Mutating a nanobody against a Lichtheimia SUI1 domain protein

The target is a SUI1 domain-containing protein from Lichtheimia, possibly just one domain of it: MEYKQDHPDIRIQQRNGRKTWTIVQGLQKQFDTGKILKVLKKQLACNGKVVVDEHLGQVLQLSGDQRSKVAEFLVKEDVARKQDIHIHGF

The starting nanobody, numbered sequentially rather than by an antibody scheme: QVQLVESGGGLVRPGGSLRLSCAASGSDFSIYAMGWYRQAPGKQRELVARIKALGITDYADSVKGRFTISRDNAKNAVYLQMNSLKPEDTAVYYCNARLYLSPESLYWGQGTQVTVSS

Backbone model:
């Protein structure tokens, strides 16, 4: 059974002290994760991929710290409401 | 060079229909939010309908149920089907395109006149 996520969570992950990745999870199933990735990569001029996690399902991984811009995009595209997005990694 | 060109405007009687088209060129507009705005004489330009990059649509309350926005990304085009037209829909209609994360990427067409009159 896939882990159910009712709201988007946006965090950073640091691999070696120099590289930071933005991790986006919890997008509702009706949204095409691949299309979201395509648009984000082009608007942010960053690399990225969809990773399938055993517990979290489809997760977006974007190069750099894109947390605030991803949150802005999700709200402006009506993919999520501002109050439903949880940004962490403080 | 980015260009947006509107067509399909004209004179129509109340209750009639028109279909506006916006042909876009000079970029891959599948990643853009595309929209229709209108401006009547002496009024501010107002949003009519918007279709976002992911396909979600937004409509002004005054046109809900009567107007339908759609896009054809293969043709780089956006359309506005306008049904049950009323005299208050009379305006110049403008197509626009934008990237929300890149404010400098905002483009407007030259407009097409829609007149709804007996």
């Amino acid at each position: 059974m896939e882990y159910k996520q009712d709201h988007p969570d946006i965090r950073i992950q640091q691999r070696n002290g120099r590289k930071t990745w933005t991790i986006v999870q919890g997008l509702q199933k009706q949204f095409d994760t691949g299309k979201i990735l395509k648009v984000l990569k082009k608007q942010l001029a960053c690399n990225g991929k969809v990773v399938v996690d055993e517990h979290l399902g489809q997760v977006l991984q974007l190069s750099g710290d894109q947390r605030s811009k991803v949150a802005e995009f999700l709200v402006k595209e009506d993919v999520a409401r501002k109050q439903d997005i949880h940004i962490h990694g403080f | 060079q980015v260009q947006l060109v509107e067509s399909g405007g004209g004179l129509v009687r109340p209750g009639g229909s028109l279909r506006l088209s916006c042909a876009a060129s000079g970029s891959d507009f599948s990643i853009y939010a595309m929209g229709w705005y209108r401006q009547a004489p002496g009024k501010q330009r107002e949003l009519v309908a918007r279709i976002k990059a992911l396909g979600i649509t937004d409509y002004a309350d005054s046109v809900k149920g009567r107007f339908t926005i759609s896009r054809d990304n293969a043709k780089n085009a956006v359309y506005l089907q306008m049904n049950s037209l009323k005299p208050e829909d009379t305006a110049v209609y403008y197509c626009n395109a934008r990237l929300y994360l890149s404010p400098e990427s905002l483009y407007w067409g030259q407009g097409t006149q829609v007149t709804v009159s007996s």

All structures and binding effects here come from computation, not experiment.

1. What does A53W/L99V do to the starting design, the first reference? It is predicted to bind far worse. In the reference, the binder's A53 in CDR2 touches target V39 and hydrogen-bonds through its backbone to K35 and E77, while L99 in CDR3 rests on target Q43. The variant has no reliable pose, so neither mutation can be singled out.

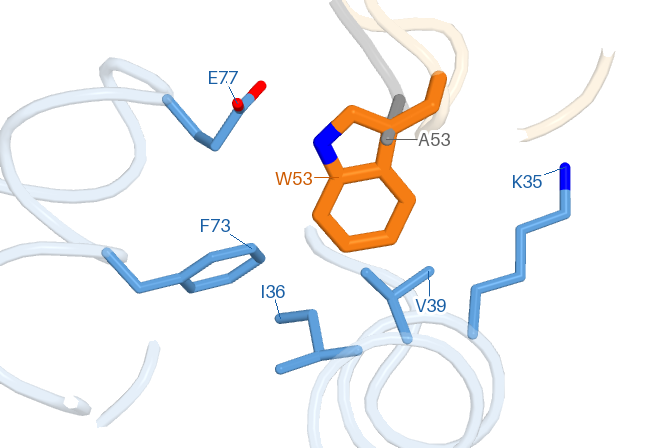
A53W near target K35, I36, V39, F73 and E77, with the old side chain gray, the new one orange and target residues blue. Each close-up shows one of several predicted models, with close polar atoms joined by dashes; the text follows the consensus of the predictions, so the two can differ.

2. How does I31M/A53N fare? The modelled interface deteriorates. The binder's I31 in CDR1 normally lies against target V39 and K42, with a backbone hydrogen bond to Q43. A more flexible methionine there, or a polar asparagine beside target V39, might fit less well, but the pose is too uncertain to tell.

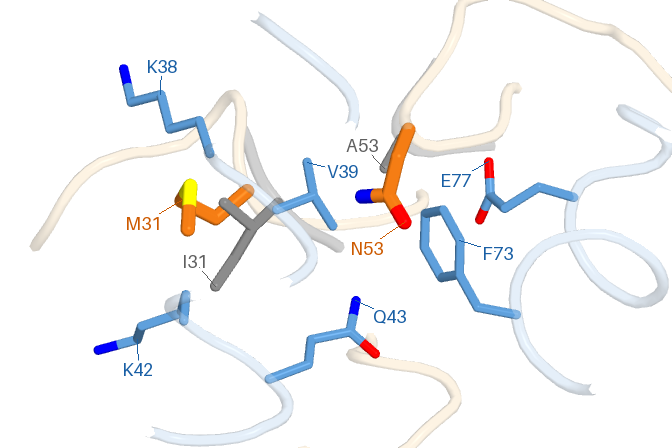
A53N and I31M with target K38, V39, K42, Q43, F73 and E77.

3. What about A53V alone? It is predicted to be harmless, and the reference stays. Valine touches target K35, V39 and E77 and keeps the backbone bond to E77, but not to K35. The binder's I31 gains target K38 but loses its bond to Q43, and L54 leaves target F73. Gains and losses appear to cancel.

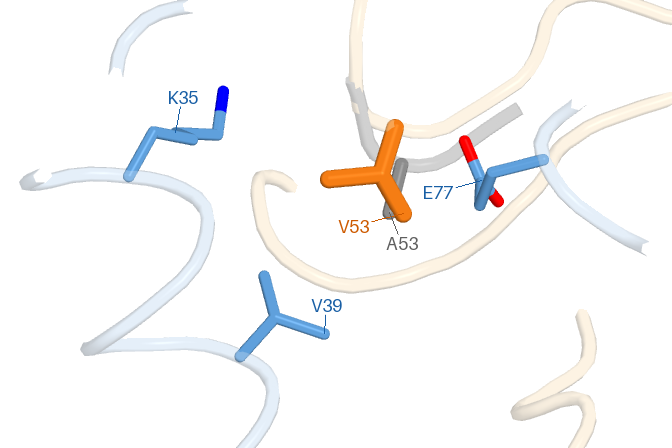
A53V with target K35, V39 and E77.

4. What follows from K52D/Y100D? The pair is predicted to be very harmful, and no dependable pose emerges. The binder's K52 in CDR2 forms a salt bridge with target D78, touches E77 and hydrogen-bonds to the K76 backbone, while Y100 in CDR3 leans on K76. Reversing the charge at 52 plausibly brings repulsion from those acidic residues, though this round cannot separate the mutations.

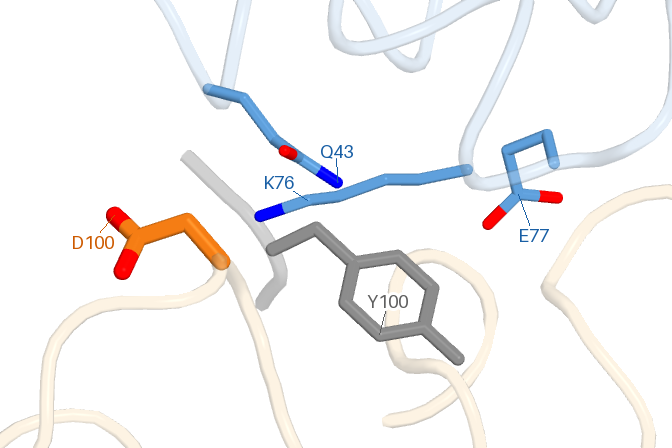
Y100D, laid onto the earlier design's pose, with target Q43, K76 and E77.

5. Where does A53F/Y100L lead? The modelled interface is about as good as before, so the reference stands. The binder's F53 spreads over target K35, I36, V39, F73 and E77 without alanine's backbone bonds, and L100 touches K76 and E77. Its neighbor L54 gives up target K35 and F73 and reaches F31, suggesting that the ring largely takes over surface already covered.

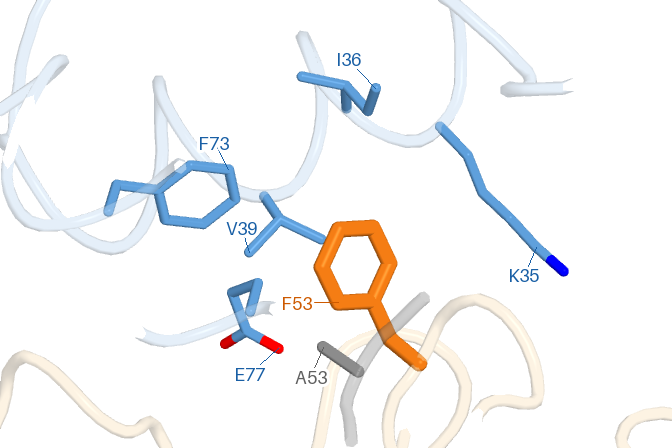
A53F with target K35, I36, V39, F73 and E77.

6. What happens with Y100S alone? The design is predicted to bind better and becomes the reference. Where tyrosine only leaned on target K76, serine makes backbone hydrogen bonds to Q43 and K76 and a side-chain bond to Q43. The smaller residue probably lets CDR3 settle where its backbone can pair with the target helices.

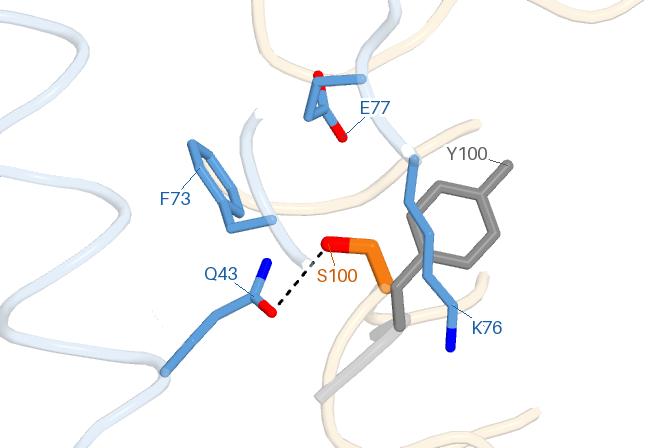
Y100S with target Q43, F73, K76 and E77.

7. And S100R at the same position? The modelled interface deteriorates sharply. Arginine gains a salt bridge with target E77 and a bond to the K76 backbone, but serine's side-chain bond to Q43 and backbone bond to K76 disappear. The binder's I31 also loses its bond to Q43. The long side chain may unsettle the fit more than a salt bridge can repay.

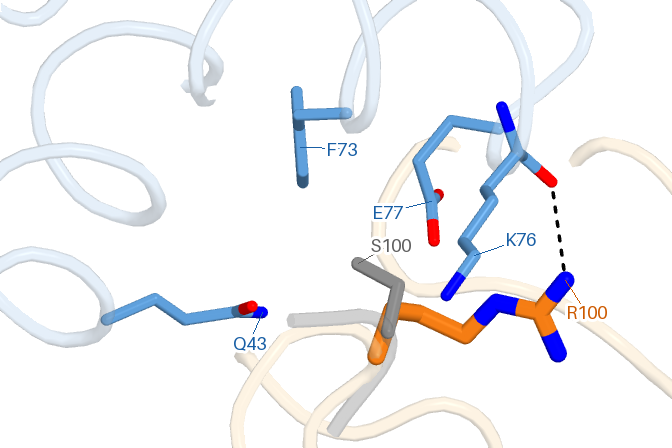
S100R with target Q43, F73, K76 and E77.

8. What is the effect of K52R/L101I? This variant is predicted to bind worse. The binder's R52 still touches target E77 and D78, but without the salt bridge. In CDR3, I101 keeps leucine's contacts with target L44, E72 and F73, while neighboring S100 loses its backbone bond to K76. Either lost link could matter, and a new salt bridge from binder D28 to target K42 evidently does not compensate.

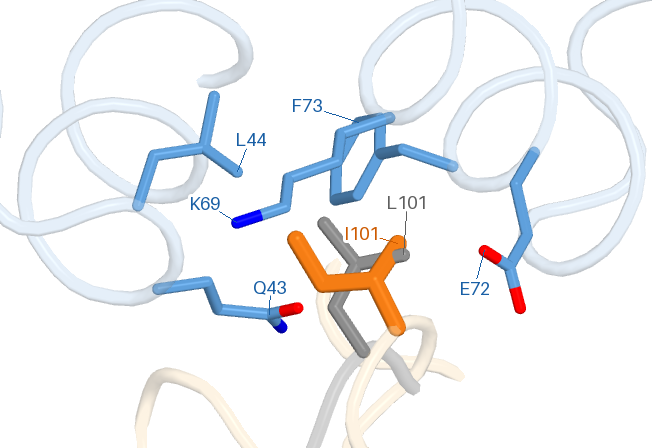
L101I with target Q43, L44, K69, E72 and F73.

9. How does S30N/S100N compare? It is predicted to be harmful. In CDR1, the binder's S30 hydrogen-bonds to target K38, which N30 only grazes. N100 keeps the backbone bond to target K76 and adds a bond to E77, but loses both bonds to Q43. Looser attachment at either site could explain the decline.

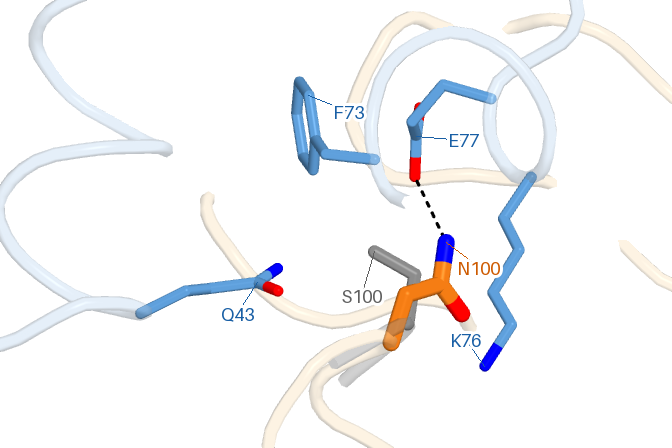
S100N with target Q43, F73, K76 and E77.

10. What comes of K52Q/S100E? The modelled interface deteriorates. The binder's Q52 replaces the salt bridge to target D78 with a neutral hydrogen bond. E100 loses serine's bonds to target Q43 and brings negative charge near E77. Each change could contribute, but their shares are unknown.

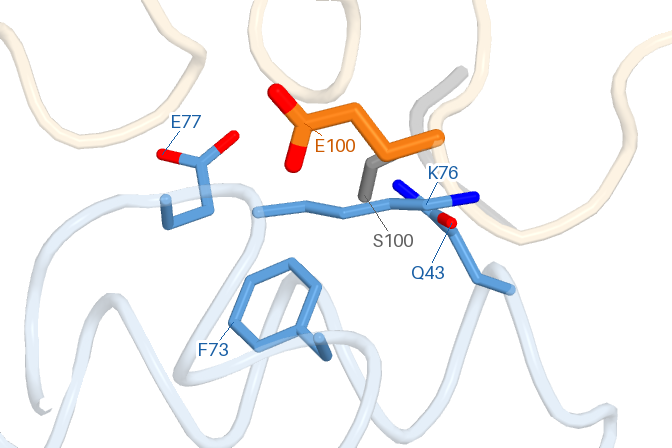
S100E with target Q43, F73, K76 and E77.

11. How does the design respond to D28S in CDR1? It is predicted to bind worse. In the current reference, the binder's D28 forms a salt bridge with target K38. Serine makes no lasting contact, and binder S30 loses its bond to K38 too. This lysine-rich stretch of target helix seems to favor an acidic partner.

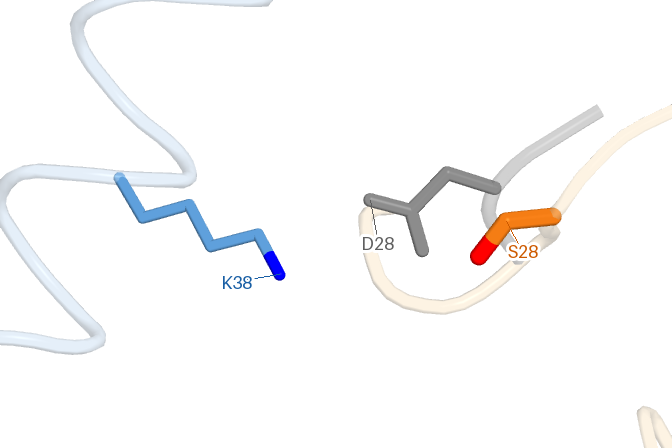
D28S with target K38.

12. What does L54V/L101S bring? A large deterioration of the modelled interface, with no trustworthy pose. In the reference, the binder's L54 in CDR2 nestles among target K35, I36, F73, E77 and V79, while L101 covers L44, E72 and F73. Shortening one leucine and making the other small and polar probably strips away hydrophobic packing around F73.

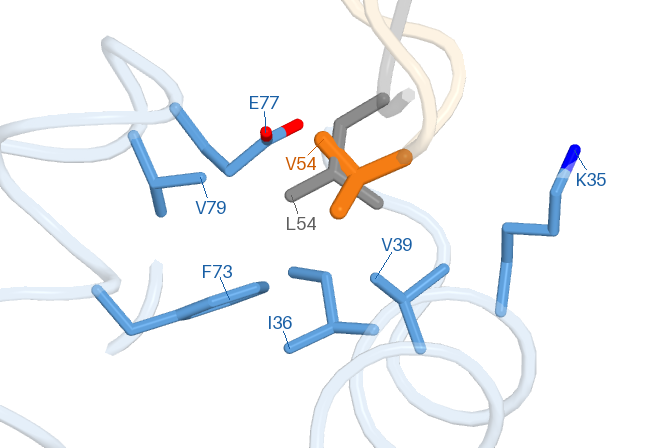
L54V with target K35, I36, V39, F73, E77 and V79.

13. What if the mutation is D28F? It is predicted to be very harmful. The ring lies against target K42, but the salt bridge to K38 is gone, as is binder S30's bond to that lysine. Both uncharged replacements lose these links, which points to the value of charge, though the contacts do not explain why phenylalanine costs more than serine.

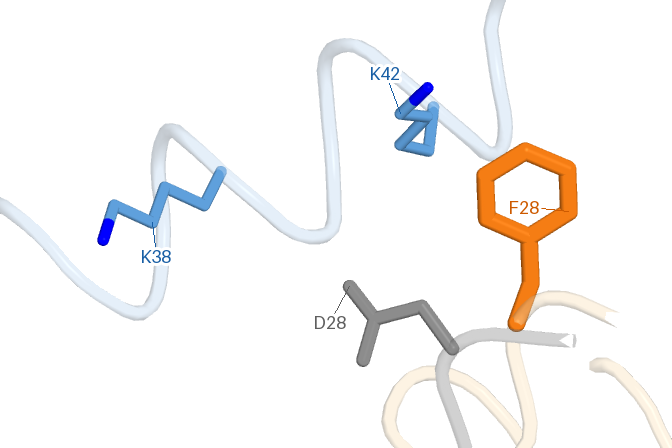
D28F with target K38 and K42.

14. How does L54Y/S100I turn out? The variant is predicted to bind much worse, and its placement is uncertain. Tyrosine may suit the hollow beside target I36 and F73 less well than leucine, and isoleucine cannot supply serine's side-chain bond to target Q43. Neither explanation is tested separately.

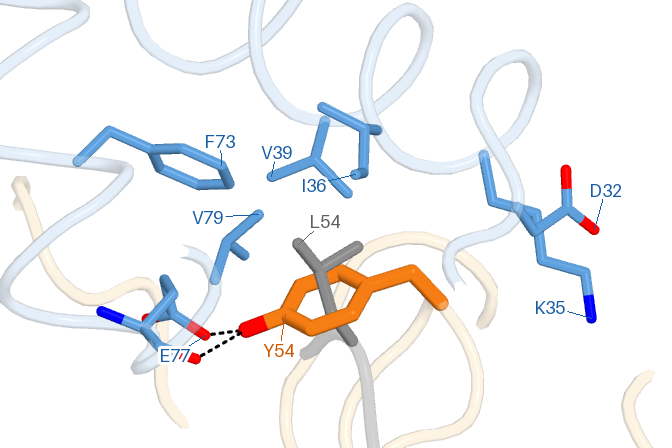
L54Y with target D32, K35, I36, V39, F73, E77 and V79.

15. What does S30D/I56A change? The modelled interface improves, making this the new reference. The binder's D30 turns a hydrogen bond with target K38 into a salt bridge, and D28 now pairs with K42, so each lysine has an acidic partner. In CDR2, A56 keeps isoleucine's contact with target D78 but leaves F31. The charge pairing is a plausible cause, although it is not isolated.

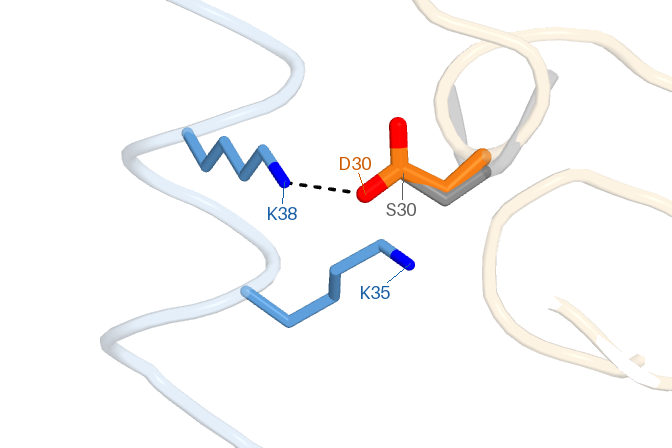
S30D with target K35 and K38.

16. What results from T57I/S100D? The pair is predicted to be helpful and is carried forward. Binder position 57 in CDR2 makes no stable target contact before or after. D100 lacks serine's side-chain bond to target Q43, but bonds through its backbone to both Q43 and K76, where serine in the preceding reference held only K76 that way. It adds contact with F73 and E77, and binder L101 reaches target K69. This closer fit may outweigh the like charge of E77, though an indirect effect of T57I remains possible.

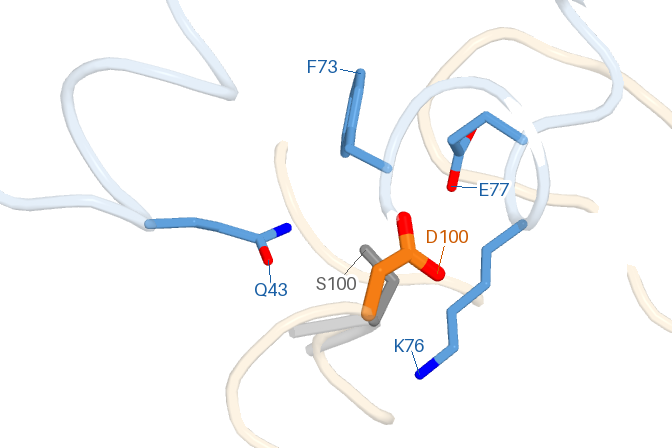
S100D with target Q43, F73, K76 and E77.

The best design overall carries S30D/I56A/T57I/Y100D relative to the start and is predicted to bind far better, with a confidently modelled interface: QVQLVESGGGLVRPGGSLRLSCAASGSDFDIYAMGWYRQAPGKQRELVARIKALGAIDYADSVKGRFTISRDNAKNAVYLQMNSLKPEDTAVYYCNARLDLSPESLYWGQGTQVTVSS

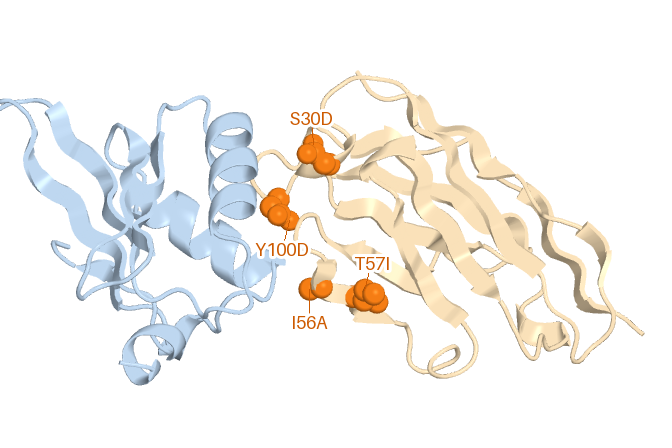
The whole final complex, with the target pale blue, the binder pale orange and side chains that differ from the start as orange spheres.

What does this target want from a binder? The predictions favor acidic residues at binder positions 28 and 30, facing target K42 and K38, and lysine at 52, facing D78. They favor keeping hydrophobic I31 against target V39, and leucines at 54 and 101 around target F73, although those three were only changed in pairs with other mutations. At binder position 100, they favor serine or aspartate, short polar residues seen with backbone bonds to both target Q43 and K76. Position 53 accepts alanine, valine or, alongside Y100L, phenylalanine, with no predicted gain from extra bulk.

The clearest things to avoid, on these predictions, are removing the charge at binder position 28 and placing arginine at 100. Every variant that replaces K52 or either of those leucines also fares worse. A new contact tends to disappoint when it comes at the expense of existing salt bridges or backbone hydrogen bonds.